# Antibody Fv designs against a Cystobacterineae carrier domain-containing protein

The target, a carrier domain-containing protein from Cystobacterineae: MELNERIGKALRAAGMEDVPRSTSEPLAAYGMDSLLMVLSVAALEKEFSLRISGHEFSESSFESLDTLARWLRRLGAT

The starting Fv, numbered sequentially along each chain: VH: EVQLLESGGGLVQPGGSLRLSCAASGLTISNNYMTWVRQAPGKGLEWVSGIFGSGDDIYYADSVKGRFTISRDNSKNTLYLQMNSLRAEDTAVYYCAKAEGFFGYLEYWGQGTLVTVSS VL: DIQMTQSPSSLSASVGDRVTITCRSSQGIFLVLAWYQQKPEKAPQSLIYAAKVLNSGVPSRFSGSGSGTDFTLTISNLQPEDFATYYCQQYFEYPYTFGGGTKVEIK

This is the structural model for those sequences.
Amino acid sequence: MELNERIGKALRAAGMEDVPRSTSEPLAAYGMDSLLMVLSVAALEKEFSLRISGHEFSESSFESLDTLARWLRRLGAT
Amino acid sequence: EVQLLESGGGLVQPGGSLRLSCAASGLTISNNYMTWVRQAPGKGLEWVSGIFGSGDDIYYADSVKGRFTISRDNSKNTLYLQMNSLRAEDTAVYYCAKAEGFFGYLEYWGQGTLVTVSS
Amino acid sequence: DIQMTQSPSSLSASVGDRVTITCRSSQGIFLVLAWYQQKPEKAPQSLIYAAKVLNSGVPSRFSGSGSGTDFTLTISNLQPEDFATYYCQQYFEYPYTFGGGTKVEIK
């Protein structure tokens, strides 16, 4: 399963009903807000078996699927 | 229903050792972030240690680092806390808890087991 | 370590009252704060996570608010079963840390 497909799975599990198909679309247009970001971090940790600390967290990482994928790769997601 | 049951508490002298167990039912320990939290008599809550996933991510509070070891036995669905070089300030009720995610609040708690460190 | 300062340390209230408990963190923790209720000689129980989301089975008279460093737990229409000690906890960074607790007593 490609990285972006796994990200989409995690976002849906966190409560995003519609996940954008274009990886550059703003996630805010699909309901990404501060609460969904927190829920999404938990889902992403589970999906990728990652350990994400608060100092690694940035709201700008949740701008699009592209920015999320880049961030998760820096944290060791494959 | 999720249940966490701690055991292994008791009276021990300073410098002694004790191993706590937390038997889980209704959840699988290997799939969850598990923690130990303690509460000294009449005092507040203090997070002690946590373990997640395959057991590679383990964290300790500074007050116990080097003396306590968190572990688990997935075949018994049981979490452990090995406590060495015990001190009077380690006297507390010790709770086992399940956290939701790595960024985790403590969703389910056991009932606790009392550890008393006294001469 | 992130310090959590909770106030007041205790309060007295009557059934039906509205009570407010505050929690402040020593640095920003976004929304990554939980509230727990503990009754005497019992384990704590999860009440609220993500600053404002009620856990399953928690009555709607409980509400949480805040973000960043300042957080509030509000209990409207206080009931006899709500007389307990309440703790906030940040779960933003290790070590997780708790506020000192607020004991809510019957007047």

All structures and binding outcomes here are computed predictions, and none comes from an assay.

## Heavy CDR3 and light CDR1 and CDR2

Round 1 makes heavy F103W in CDR3, where the phenylalanine rests on target V41 and S53 and hydrogen-bonds through its backbone to target E45. The calculation favors the edit, and it becomes the current lead. Tryptophan keeps the V41 and E45 contacts and reaches target F57, while heavy F102 now meets target I52 and S53. The larger ring probably fills this hydrophobic site better.

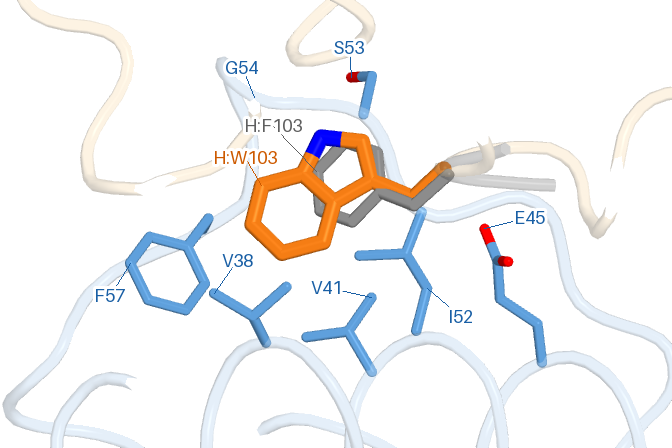
Heavy F103W near target V41, E45 and F57, with the old side chain gray, the new one orange and the target's residues blue. These views use one predicted model apiece and draw its polar contacts as dashes; the text goes by what most predictions agree on, which may be fewer bonds.

Round 2 combines heavy W103R with light V32A/V53S. The tryptophan touches target V41, E45 and F57, and the two valines touch target V38 and L35, respectively. The variant ranks far lower, with no reliable placement on the target. Each edit gives up hydrophobic surface, but this round cannot apportion the loss.

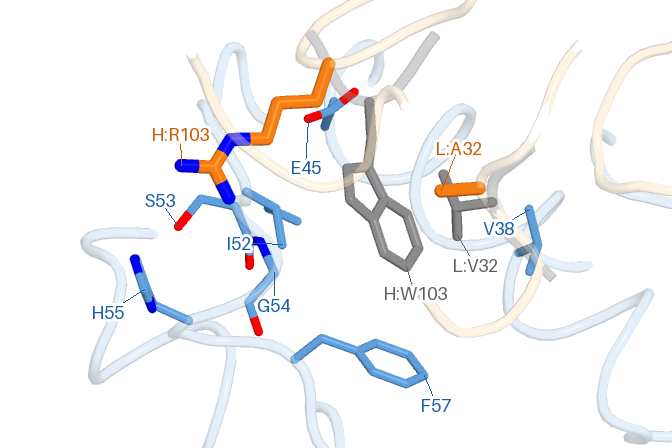
Heavy W103R and light V32A near target V38, E45 and F57, with the variant laid onto the earlier design's pose.

Round 3 tests light L31A, shortening a CDR1 leucine that lies against target S34, L35 and V38. It comes out far behind in the prediction, and the binding geometry becomes uncertain. Alanine is presumably too short to cover this stretch of helix.

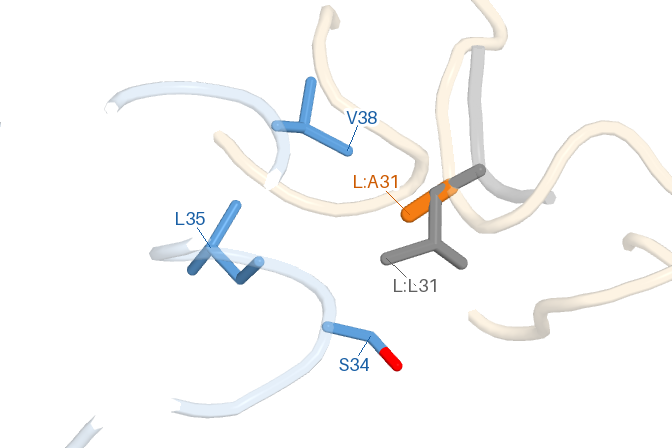
Light L31A beside target S34, L35 and V38.

## The loops around target E45 and R51

Round 4 introduces heavy G101S, at a glycine that only grazes target E45. The modelled interface improves, and the serine joins the current lead. It hydrogen-bonds to E45 and sits against target A42, E45 and K46. A small hydroxyl side chain seems well suited to this charged face of the helix.

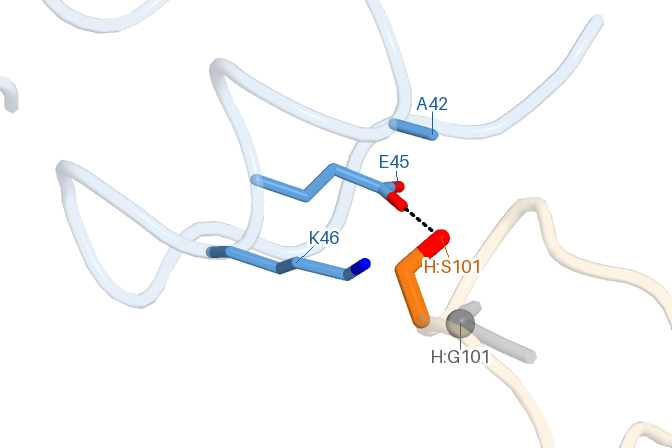
Heavy G101S beside target A42, E45 and K46.

Round 5 tries heavy F102L. The phenylalanine lies along target R51, I52 and S53, with a backbone hydrogen bond to target E45. This edit is disfavored by the calculation. Leucine only brushes E45 and I52, and although heavy W103 gains target V38, light E93 loses its bond to the backbone of target G54. A branched side chain may fit this loop less well than a flat ring.

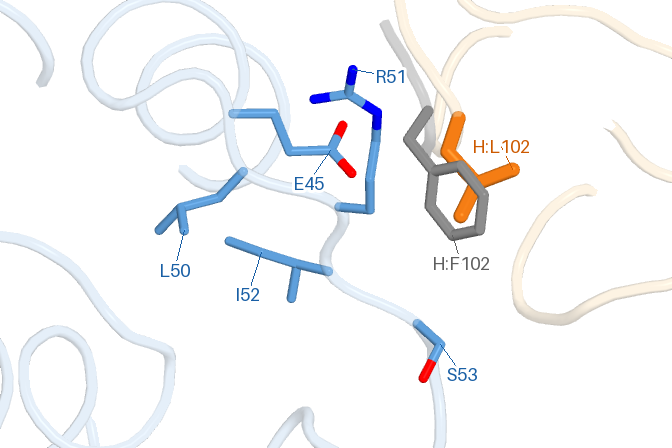
Heavy F102L near target E45, R51, I52 and S53.

Round 6 makes heavy W103R alone, replacing a residue that now contacts target V41, E45, G54 and F57. It ranks far lower and yields no dependable model of the complex. A flexible, charged side chain is probably a poor occupant of this hydrophobic site. The edit could account for round 2 by itself, which leaves the two light edits there unjudged.

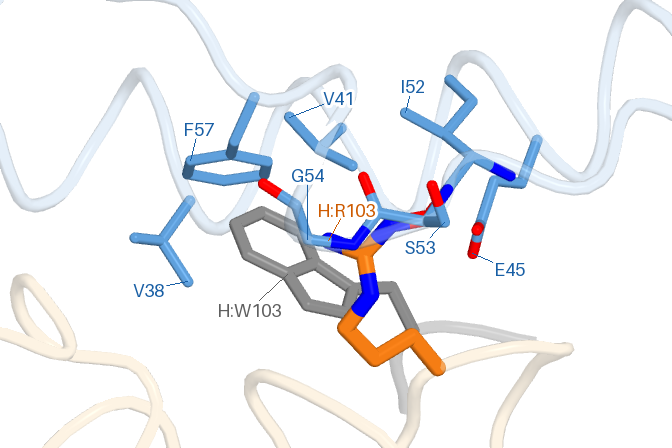
Heavy W103R near target V41, E45, G54 and F57.

Round 7 brings together heavy D57Q/S101T and light F92L. Heavy D57 forms a salt bridge with target R51, heavy S101 contacts target A42, E45 and K46, and light F92 rests on target G54 with a backbone-to-backbone hydrogen bond. The combination is expected to hurt. Glutamine scarcely reaches R51, threonine keeps the E45 bond but leaves A42, and leucine touches G54 without bonding to it. Light F30 also comes away from target S34, M37 and V38, while heavy W103 gains target V38 and a bond to the target I52 backbone. The losses seem to outweigh the gains, with no one edit identifiable as the cause.

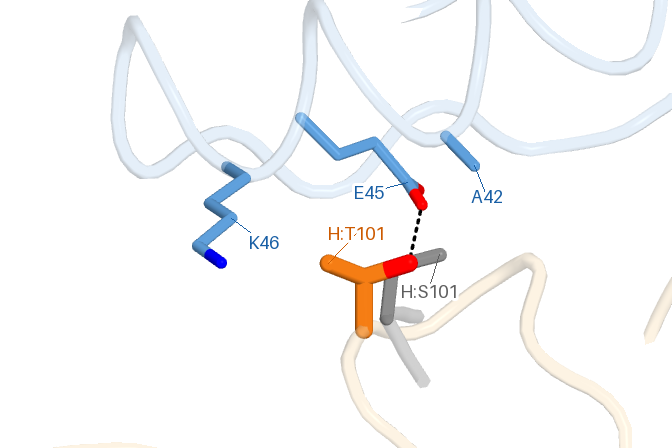
Heavy S101T beside target A42, E45 and K46.

Round 8 applies heavy E100T/F102E and light F92M. Heavy E100 makes a salt bridge with target K46, heavy F102 contacts target E45 and R51 through S53, and light F92 holds target G54. The modelled interface deteriorates sharply. The new glutamate pairs with R51 and methionine keeps the backbone bond to G54, but threonine finds no lasting partner and position 102 loses its E45 bond. Heavy Y59, heavy S101 and light E93 also shed contacts. The new salt bridge apparently cannot offset these combined losses.

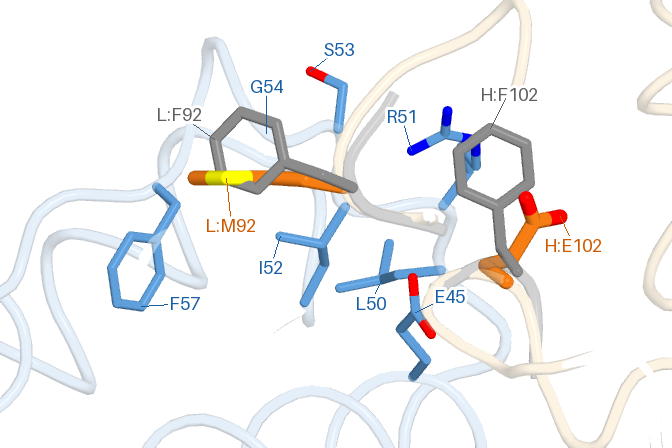
Heavy F102E and light F92M near target E45, R51 and G54.

## Light CDR3 and neighbouring loops

Round 9 changes light CDR3 with E93H. The glutamate hydrogen-bonds to target H55 and to the backbone of target G54 and H55. The variant comes out behind in the prediction. Histidine lies against H55 without those bonds, suggesting that a carboxylate suits this loop better than a ring.

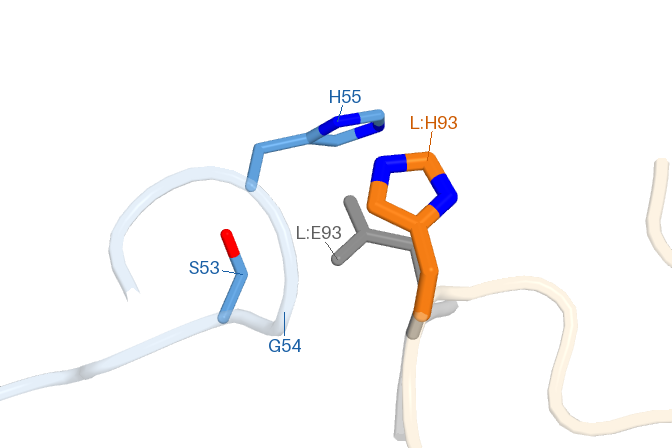
Light E93H beside target S53, G54 and H55.

Round 10 joins heavy W103Y to light F92Y/E93S. The tryptophan touches target V41, E45, G54 and F57, while the light pair grips target G54 and H55. The calculation strongly disfavors the set and cannot place the Fv with confidence. A smaller, more polar ring at heavy 103 and the missing carboxylate at light 93 are plausible causes, though neither is isolated.

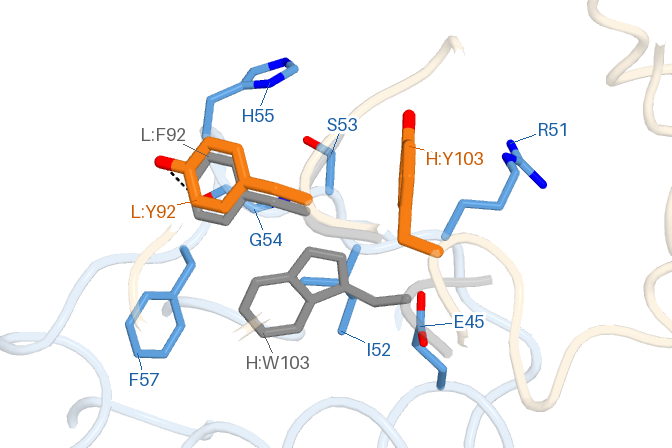
Heavy W103Y and light F92Y near target E45, G54, H55 and F57.

Round 11 makes heavy F102G with light F30I/E93D. Heavy F102 contacts target E45 and R51 through S53, light F30 spans target S34, M37, V38, F57 and E59, and light E93 bonds to target G54 and H55. The variant ranks higher, and all three edits enter the current lead.

Glycine retains the backbone bond to E45, isoleucine touches V38 and F57, and aspartate bonds to H55 while lying against S53 and G54. Heavy W103 adds target V38 and a bond to the target I52 backbone, and heavy F52 meets target L50. Heavy D57 loses its salt bridge, and light L31 leaves V38. Smaller side chains may let the loops settle closer to the target, but the credit belongs to the set.

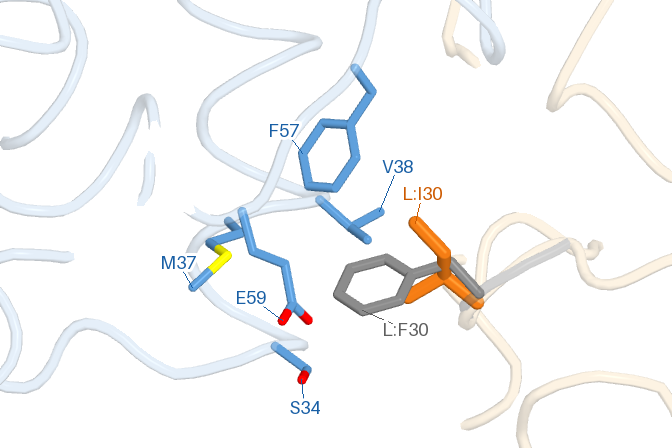
Light F30I near target S34, M37, V38, F57 and E59.

Round 12 tests heavy G102L, where the glycine contributes only its backbone bond to target E45. It is expected to hurt greatly. Leucine keeps that bond and reaches target R51, but heavy Y33 loses its bond to the target L50 backbone, and heavy W103 loses its I52 bond and G54 contact. The side chain may push its neighbours off the target loop. Leucine also trails phenylalanine in round 5, so shape probably matters as well as size.

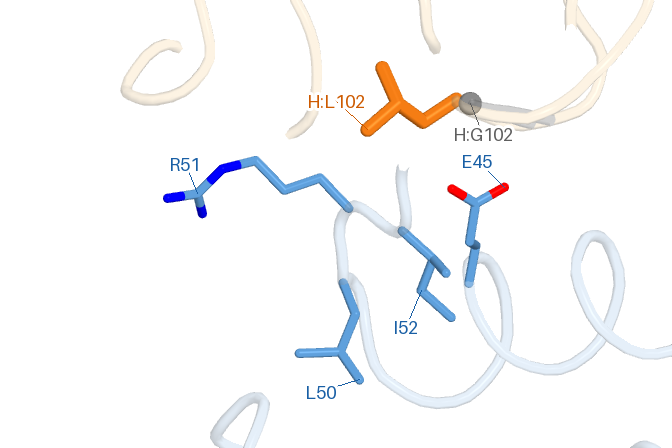
Heavy G102L near target E45, L50, R51 and I52.

## The rim and the light-chain helix contacts

Round 13 makes heavy D57N in CDR2, at an aspartate that no longer has a stable target partner. The design ranks lower. Asparagine has no partner either, so the contacts do not explain the result, although a longer-range attraction to target R51 may be lost.

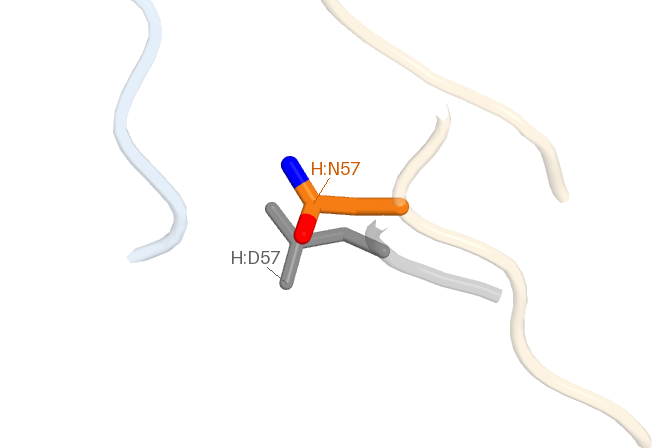
Heavy D57N, with no target residue close enough to be drawn.

Round 14 tries light Y49T, at a framework tyrosine resting on target L39. The modelled interface deteriorates. Threonine makes no consistent contact, probably because it is too short to reach that leucine.

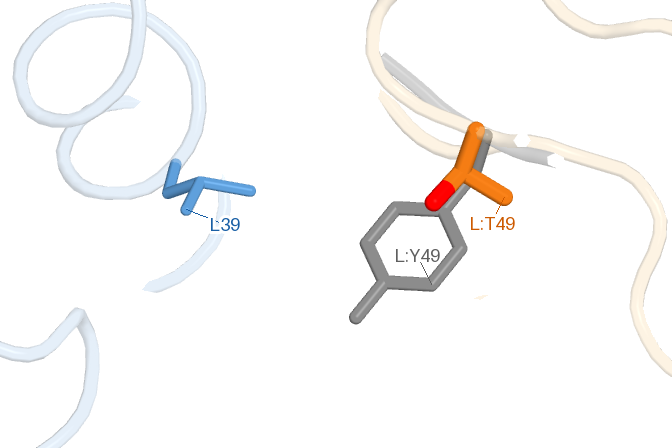
Light Y49T beside target L39.

Round 15 places heavy N31H in CDR1, where the asparagine has no persistent contact with the target. The prediction is essentially unchanged, and the current lead stays. Histidine also remains unengaged, as expected for a position outside the interface.

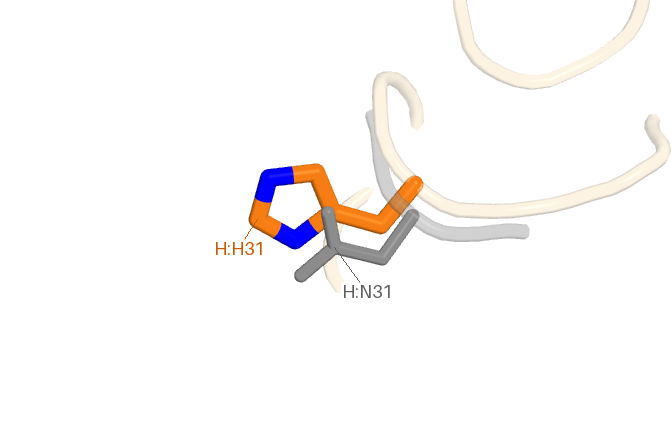
Heavy N31H, with no target residue close enough to be drawn.

Round 16 tests light V32L, lengthening a valine that sits against target V38. It comes out far behind in the prediction. Leucine still touches V38, and heavy W103 and light F92 gain packing against target I52 and H55, respectively. However, light I30 leaves V38 and heavy Y33 loses its bond to target L50. The extra length probably crowds a snug site and shifts the Fv.

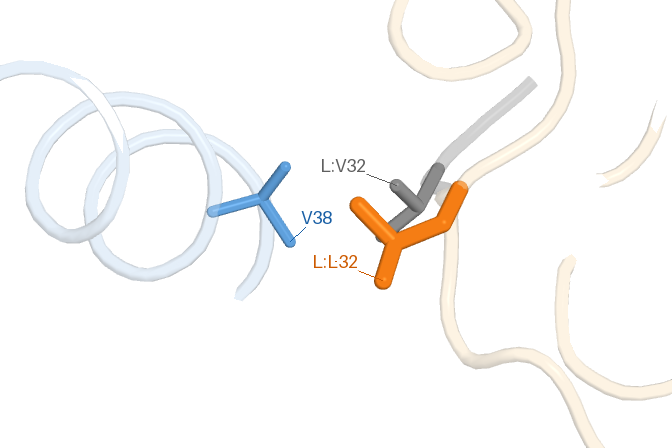
Light V32L beside target V38.

## What the target wants

The best design is that of round 11, carrying heavy G101S/F102G/F103W and light F30I/E93D. It ranks far above the start in predicted binding, with a confidently modelled interface.

Its sequence: VH: EVQLLESGGGLVQPGGSLRLSCAASGLTISNNYMTWVRQAPGKGLEWVSGIFGSGDDIYYADSVKGRFTISRDNSKNTLYLQMNSLRAEDTAVYYCAKAESGWGYLEYWGQGTLVTVSS VL: DIQMTQSPSSLSASVGDRVTITCRSSQGIILVLAWYQQKPEKAPQSLIYAAKVLNSGVPSRFSGSGSGTDFTLTISNLQPEDFATYYCQQYFDYPYTFGGGTKVEIK

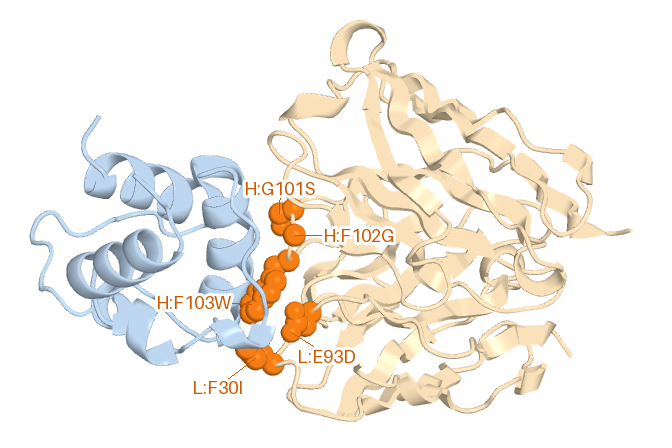
The whole final complex, with the target pale blue, the binder pale orange and the side chains that differ from the start as orange spheres.

The predictions favor hydrophobic cover for target L35, V38, L39, V41 and F57. Tryptophan at heavy 103 fills the centre, flanked by light I30, a leucine at light 31, a compact valine at light 32 and the long aromatic reach of light Y49.

Around that patch they favor well-placed polar groups. Serine at heavy 101 and the backbone of heavy 102 and 103 bond to target E45, and heavy E100 pairs with target K46. An acidic residue at light 93 engages target H55, while heavy Y33, heavy W103 and light F92 bond to the backbone of the target loop between L50 and G54. Glycine suits heavy 102 in the company of light I30 and D93.

The calculations argue against arginine at heavy 103, leucine at heavy 102 or light 32, short side chains at light 31 or 49, and neutral replacements for the acids at light 93 and heavy 57. A new contact is not expected to help if it displaces the contacts around it.